Nanobody variants against a bacterial transcriptional regulator

The target was a bacterial transcriptional regulator, possibly a single domain of it: MTERADVVTLTYLVYDSSLESEVMEFLSDFEIRHFTQWLDILGKGGHSEPRLNSHTWPGTNHVVAILADKATEDHLYTLVAHVRKKTPGVGIKAFTVPVLRHS

The starting nanobody, numbered sequentially rather than by an antibody scheme, was: QVQLVESGGGLVQAGGSLRLSCAASGYTVSEHFTGWYRQAPGKERELVAGIAGKKGRTYYADSVKGRFTISRDNAKNTVYLQMNSLKPEDTAVYYCAAIRGGPPYSTYWGQGTQVTVSS

Predicted structure:
Amino acid sequence: MTERADVVTLTYLVYDSSLESEVMEFLSDFEIRHFTQWLDILGKGGHSEPRLNSHTWPGTNHVVAILADKATEDHLYTLVAHVRKKTPGVGIKAFTVPVLRHS
Amino acid sequence: QVQLVESGGGLVQAGGSLRLSCAASGYTVSEHFTGWYRQAPGKERELVAGIAGKKGRTYYADSVKGRFTISRDNAKNTVYLQMNSLKPEDTAVYYCAAIRGGPPYSTYWGQGTQVTVSS
């Protein structure tokens, strides 16, 4: 029986706010009930329309940050791949940073 | 306390089938995520299939879609992986896993069961 996580990372999931329900359903499925989230963030990317929350460029991004072991990190990248296949052209990205210390 | 006990591994010829079982205690498989992972020698552990929540939504790696089926028996608190059309590249130690709460999110692992597919 193995209970310990050896490596912890922080993954940011940046996604079009229209994906909120799908992202939340996925996180719930994988038991991710506590996370830091930023709502209505402005952004501009290469593959999707700008998210500037204006008349000309409506819409915003959301960001969630999840501190987790490798297994949960991999689940988050599975979500990104799934969304890109299902809804081409809607912005979703993830990036992961190493964590040197956490409480 | 969560415990996960895998069984059902063995040696099988390519094209054959095996059914793996994961007997879980300390949580209910009907309400929580349970996944099957595998690790081949020299490779990272990877998610093969998962089953989640009261709705029982399932997740599969692309390499096993159409060949493997995850299911659960809520009365026995057990999760199964039916593996059909096995290939030599399916050879690995298969682990049952549950998610330990977070943050940081971490994983409870079973002891693993060996699956060997001969050509």
């Amino acid at each position: 029986m193995t209970e310990r996580a050896d490596v912890v990372t922080l993954t940011y999931l940046v996604y079009d706010s229209s994906l909120e329900s799908e992202v939340m359903e996925f996180l719930s499925d994988f038991e991710i009930r506590h996370f830091t989230q930023w709502l209505d963030i402005l952004g501009k990317g290469g593959h999707s329309e700008p998210r500037l929350n204006s008349h000309t460029w409506p819409g915003t991004n959301h960001v969630v940050a999840i501190l987790a072991d490798k297994a949960t990190e991999d689940h988050l990248y599975t979500l990104v791949a799934h969304v890109r296949k299902k809804t081409p052209g809607v912005g979703i990205k993830a990036f992961t940073v190493p964590v040197l210390r956490h409480s | 306390q969560v415990q996960l006990v895998e069984s059902g591994g063995g040696l099988v010829q390519a094209g054959g089938s095996l059914r793996l079982s994961c007997a879980a205690s300390g949580y209910t498989v009907s309400e929580h995520f349970t996944g099957w992972y595998r690790q081949a020698p020299g490779k990272e552990r990877e998610l093969v299939a998962g089953i989640a929540g009261k709705k029982g939504r399932t997740y599969y790696a692309d390499s096993v879609k159409g060949r493997f089926t995850i299911s659960r028996d809520n009365a026995k608190n057990t999760v199964y992986l039916q593996m059909n059309s096995l290939k030599p590249e399916d050879t690995a130690v298969y682990y049952c896993a549950a998610i330990r709460g977070g943050p940081p999110y971490s994983t409870y692992w079973g002891q693993g069961t060996q699956v060997t597919v001969s050509s």

All structures and binding effects described here were predicted, not measured.

The first variant, Y105F in CDR3, was predicted to bind more loosely than the starting design. Tyr105 had packed against target Ile32, Ile66, Ala68 and Thr72 and hydrogen-bonded to the backbone of Arg33 and His34. Phenylalanine kept the main-chain bonds to target Leu67 and Asp69 and leaned on His34, but lost the side-chain bonds and Thr72. A ring without its polar anchor may suit this site poorly.

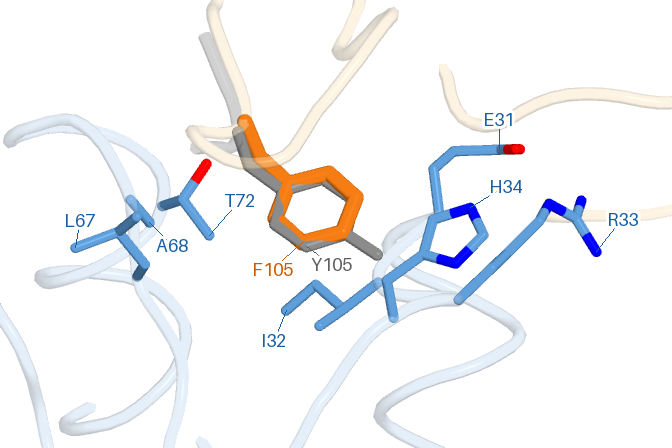
Y105F near target Ile32, Arg33, His34 and Thr72, with the old side chain gray, the new one orange and target residues blue. Each close-up shows one of several predicted models, with close polar atoms joined by dashes; the text goes by what most predictions agree on, which may be fewer bonds.

With Y59I/G102Y/P103N/Y108I, the binder likely ranked far below the incumbent, still the starting design. No reliable pose emerged. In CDR2, Tyr59 had covered target Phe26, Asp29 and Phe30 and donated a hydrogen bond to Asp29, which isoleucine cannot do, although any of the four mutations could have contributed.

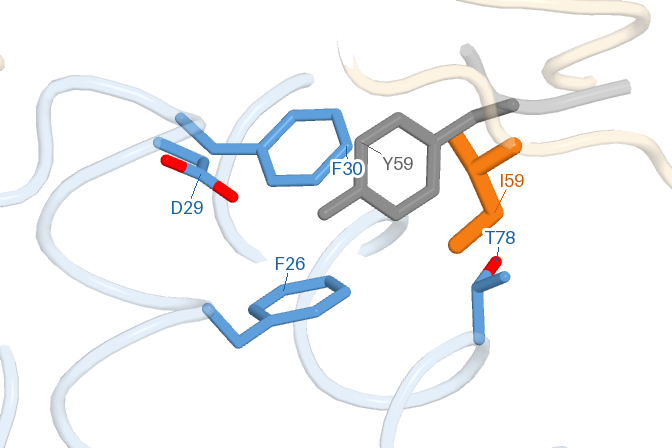
Y59I beside target Phe26, Asp29 and Phe30.

Predicted affinity for R57Q/I99L/P103F/Y108V went down. Arg57 in CDR2 had formed salt bridges with target Glu25 and Asp29, whereas neutral glutamine only grazed Asp29. Phe103 added contact with target His34, but Tyr105 lost its main-chain bond to target Leu67. The missing charge was a plausible cause, though it was not isolated.

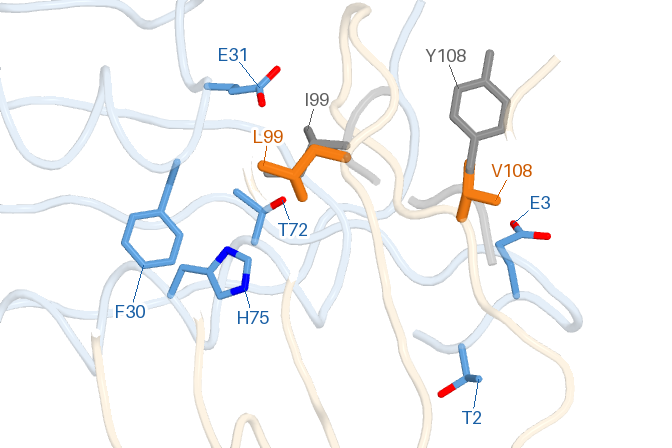
I99L and Y108V with target Phe30, Glu31 and His75.

As far as modelled binding went, R100Y was highly detrimental and left the pose uncertain. Arg100 in CDR3 had made no lasting contact with the target, so the contacts did not explain the loss.

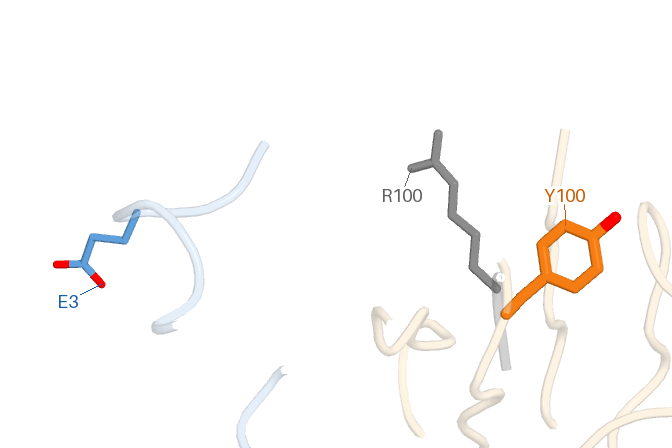
R100Y near target Glu3.

S106D likely gave a looser binder than the incumbent. Ser106 in CDR3 had brushed target Asp69, and aspartate kept no stable contact. Repulsion between the two carboxylates was a possible reason.

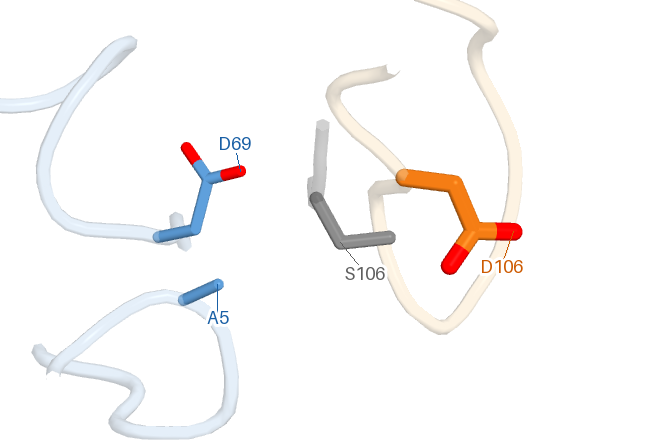
S106D near target Ala5 and Asp69.

F33H, in CDR1, was predicted to loosen binding. Phe33 had packed against target Phe30, Glu31 and His75, with a backbone hydrogen bond to Glu31. Histidine retained Phe30 and His75 but lost Glu31, while binder Tyr59 let go of target Asp29. The smaller, more polar ring seemed a poorer support for this patch.

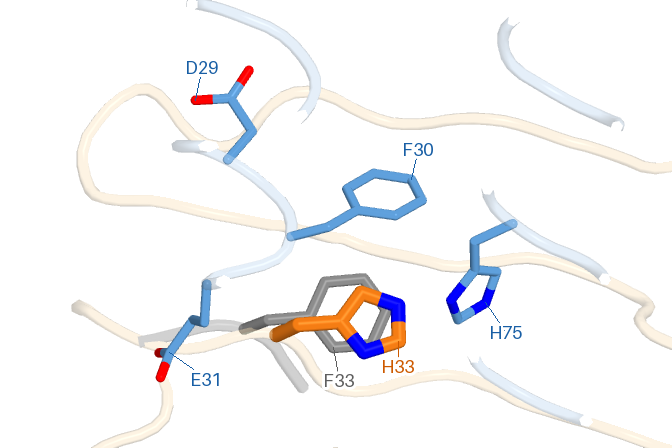
F33H among target Phe30, Glu31 and His75.

With I99L alone, the binder likely ranked alongside the incumbent, which was retained. Leucine rested on target Phe30 and Glu31 just as isoleucine had, suggesting that this CDR3 position accepted either isomer.

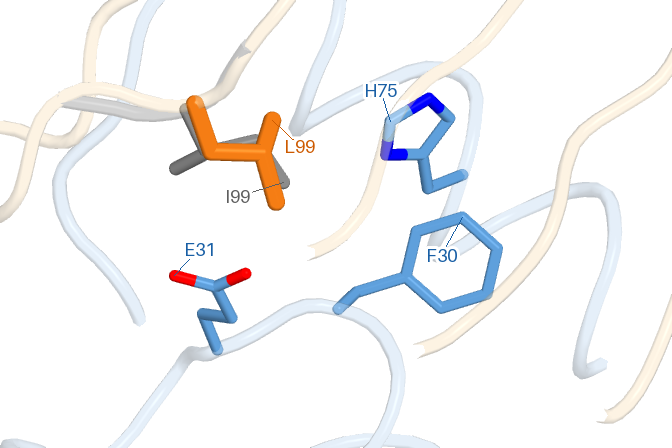
I99L beside target Phe30 and Glu31.

Predicted affinity for E31R/F33K/P104R/Y105R fell sharply, and no dependable complex was found. Binder Glu31 had hardly reached the target, but Phe33, Pro104 and Tyr105 had all covered nonpolar surface, with Pro104 against target Val8, Leu67 and His102. Burying charged side chains there would probably be costly.

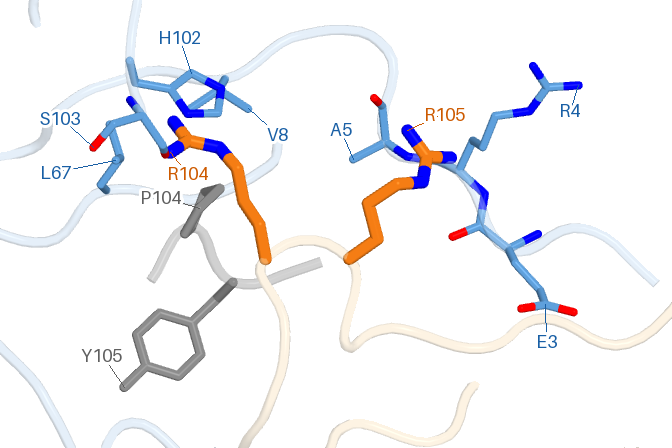
Y105R and P104R, laid onto the earlier design's pose, near target Val8, Leu67 and His102.

For computed binding, I99V/G102L/Y105G/Y108W was detrimental. Val99 only skimmed target Phe30 and Glu31, Gly105 gave up the tyrosine's packing and hydrogen bonds, and neither Leu102 nor Trp108 engaged the target. The pose moved, and binder Pro104, Thr107 and Trp109 also lost contacts. Emptying the site around position 105 may have contributed.

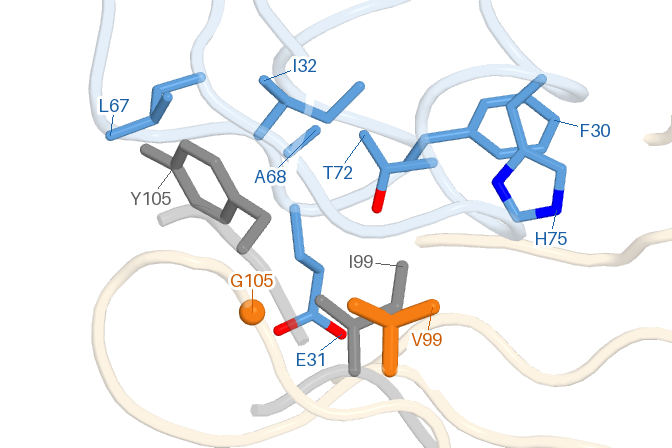
Y105G and I99V with target Phe30, Glu31, Ile32, Ala68 and Thr72.

Y105I likely made a tighter binder, and it became the incumbent. Isoleucine kept the packing on target Ile32, Ala68 and Thr72 and both main-chain bonds, despite losing Ile66 and the hydroxyl's bonds. Framework Tyr37 and Leu47 gained packing on target His75, and Leu47 on Phe30, while binder Phe33 and Tyr59 shed some contacts. The hydroxyl was thus dispensable. A compact side chain whose branching favors an extended backbone may have seated the nanobody better than either ring.

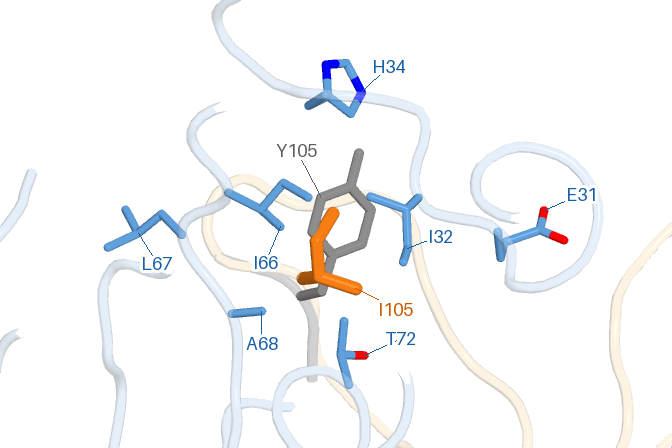
Y105I among target Ile32, Leu67, Ala68 and Thr72.

On this new background, F33R was predicted to bind far more loosely, with no trustworthy pose. It put a flexible, charged side chain where phenylalanine had rested on target Phe30. The nearby acidic residues of the target apparently offered no adequate compensation.

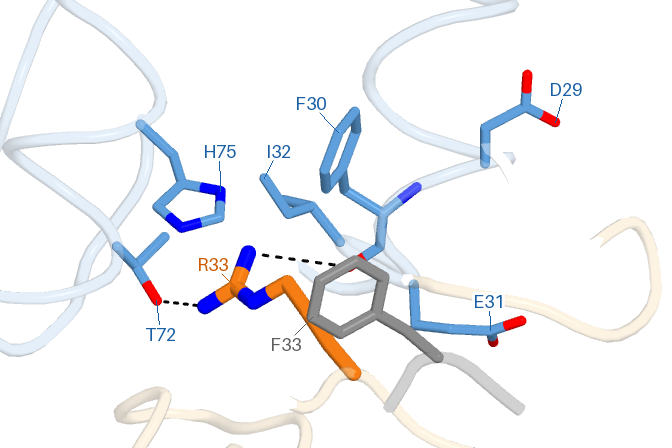
F33R near target Asp29, Phe30, Glu31 and His75.

With F33L, the binder likely ranked far below the incumbent. Leucine still reached target Phe30, but the backbone bond to target Glu31 disappeared, as did the salt bridge between framework Glu44 and target Lys70. Framework packing also rearranged. Hydrophobicity alone appeared insufficient at position 33.

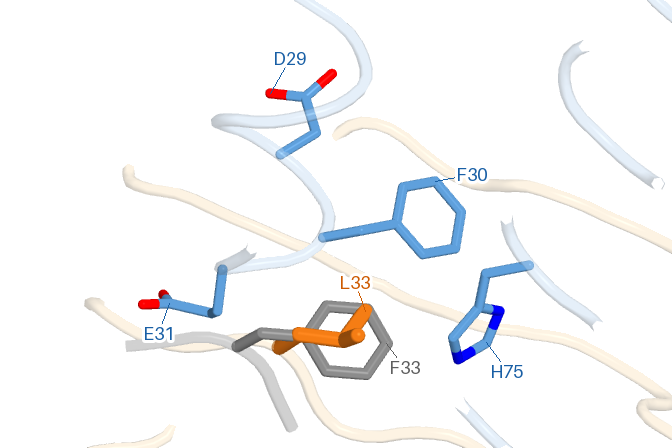
F33L beside target Phe30, Glu31 and His75.

Predicted affinity for G101S went up, and the mutation was carried forward. Gly101 in CDR3 had just brushed target His34, and serine lightly touched Glu31 and Arg33 as well. Binder Gly102 gained a backbone hydrogen bond to His34, while Phe33 and Tyr59 regained packing on target Glu31 and Phe26, respectively. Serine, being less flexible than glycine, may have steadied the loop.

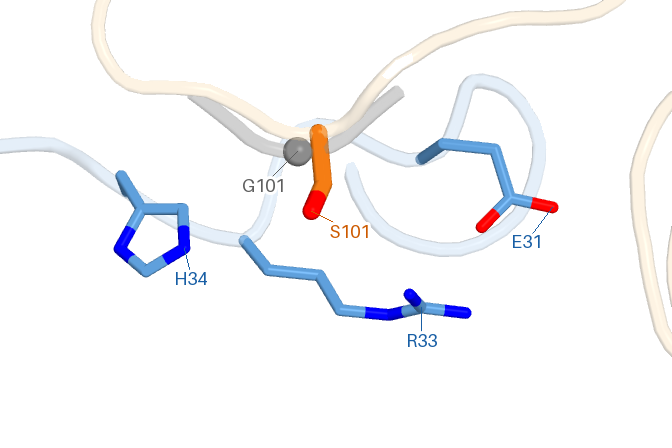
G101S near target Glu31, Arg33 and His34.

In terms of modelled binding, A52D/I99P/P104F/I105P was very harmful. Asp52 in CDR2 placed a negative charge beside target Asp29, Pro99 lost target Phe30, and Phe104 kept only His102 of its three partners. Pro105, lacking an amide hydrogen, lost the main-chain bond to target Leu67, along with packing on Ile32 and Thr72. A new salt bridge from binder Lys55 to target Glu25 did not offset these changes.

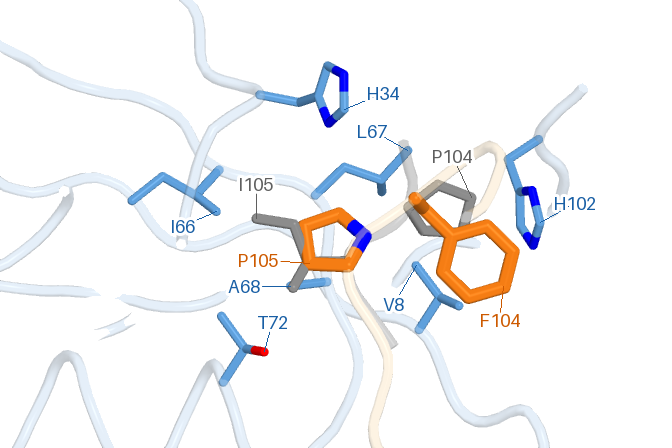
I105P and P104F with target Val8, Leu67, Ala68 and His102.

P103G likely left the binder much looser than the incumbent. Pro103 in CDR3 had by then come to lie against target His34, whereas glycine held no contact, and binder Phe33 lost its packing on target Glu31. In this loop sequence, proline may have supplied useful rigidity as well as surface.

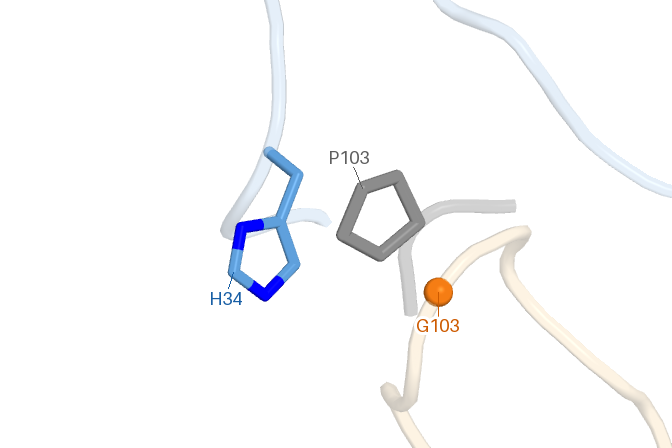
P103G beside target His34.

G53P, in CDR2, was predicted to bind about as well as the incumbent and was not kept. Proline reached target Asp29, which glycine had not, but binder Ile99 lost target Phe30, and framework Arg45 came against the like-charged target Arg4. Gains and losses may have cancelled.

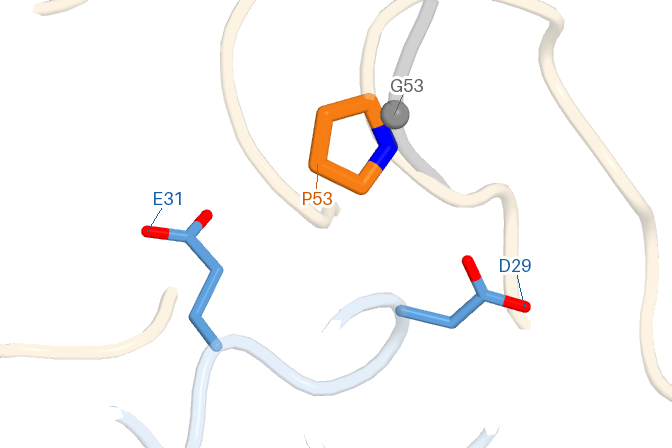
G53P near target Asp29 and Glu31.

With F33L, now alongside Ser101, the binder likely ranked far below the incumbent. Leucine contacted target Phe30 and His75 but lost Glu31, and the nanobody shifted. Binder His32 lost its hydrogen bond to target Glu31, and the salt bridge to target Lys70 broke again. This reinforced the inference that the phenyl ring helped set the pose.

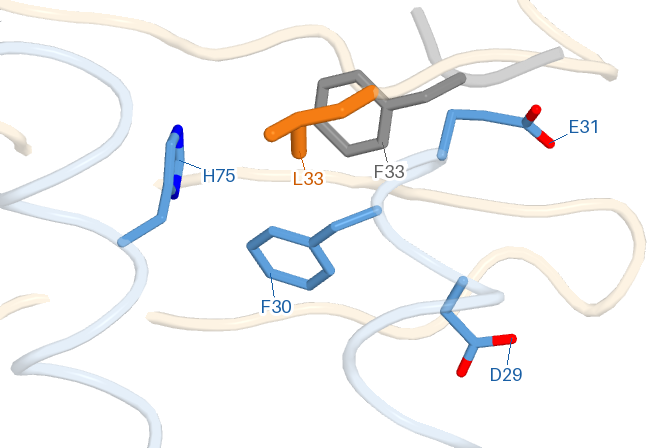
F33L with target Asp29, Phe30, Glu31 and His75.

Predicted affinity for G53P/G102Y/P103G/S106I went up, and all four mutations were kept. Pro53 packed on target Asp29, and the backbone bond to target His34 passed from position 102 to Gly103. Tyr102 only grazed His34, and Ile106 lay lightly against target Asp6, Val8 and Asp69. Binder Ser101 now hydrogen-bonded to the backbone of target Arg33 and His34, and binder Glu31 gained a backbone bond to Arg33, although Phe33, Tyr59 and Ile99 each lost a packing contact. Since G53P alone had been neutral and P103G alone very unfavorable, the gain probably depended on the combination, perhaps through a reshaped CDR3.

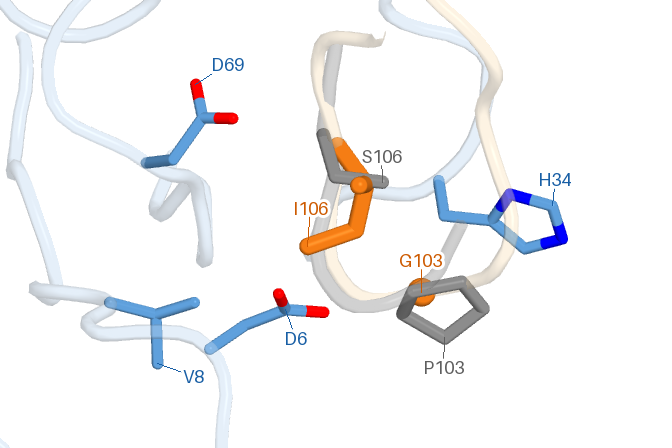
S106I and P103G with target Asp6, Val8, His34 and Asp69.

That variant, carrying G53P/G101S/G102Y/P103G/Y105I/S106I relative to the start, was the best overall. It had a confidently modelled interface and was predicted to bind far better than the starting nanobody: QVQLVESGGGLVQAGGSLRLSCAASGYTVSEHFTGWYRQAPGKERELVAGIAPKKGRTYYADSVKGRFTISRDNAKNTVYLQMNSLKPEDTAVYYCAAIRSYGPIITYWGQGTQVTVSS

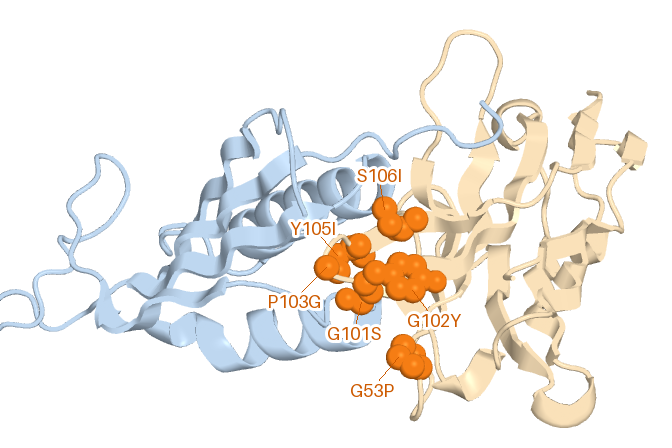
The final complex, with the target pale blue, the binder pale orange and side chains that differ from the start as orange spheres.

The predictions favored a CDR3 that paired its main chain with target Leu67 and Asp69 and placed a branched hydrophobic residue, Ile105, against target Ile32, Ala68 and Thr72. Beside it, binder Pro104 covered target Val8, Leu67 and His102, and Thr107 hydrogen-bonded to Asp69. A small polar residue at binder position 101 suited target Arg33 and His34, while glycine at 103 was favored only with accompanying mutations.

On the target's Phe30 and His75 patch, the predictions preferred binder Phe33 to every replacement tried, with framework Tyr37 and Leu47 packing nearby. Isoleucine or leucine served at 99. The best design also kept a positive charge and a hydrogen-bond donor, Arg57 and Tyr59, facing the target's acidic Glu25 and Asp29 region, though neither was tested alone.

The predictions argued against replacing binder Phe33 or Arg100 and against aspartate at 106. Evidence from combined mutations also cautioned, less firmly, against an acid at binder position 52, large side chains at 104, and glycine, proline or arginine at 105.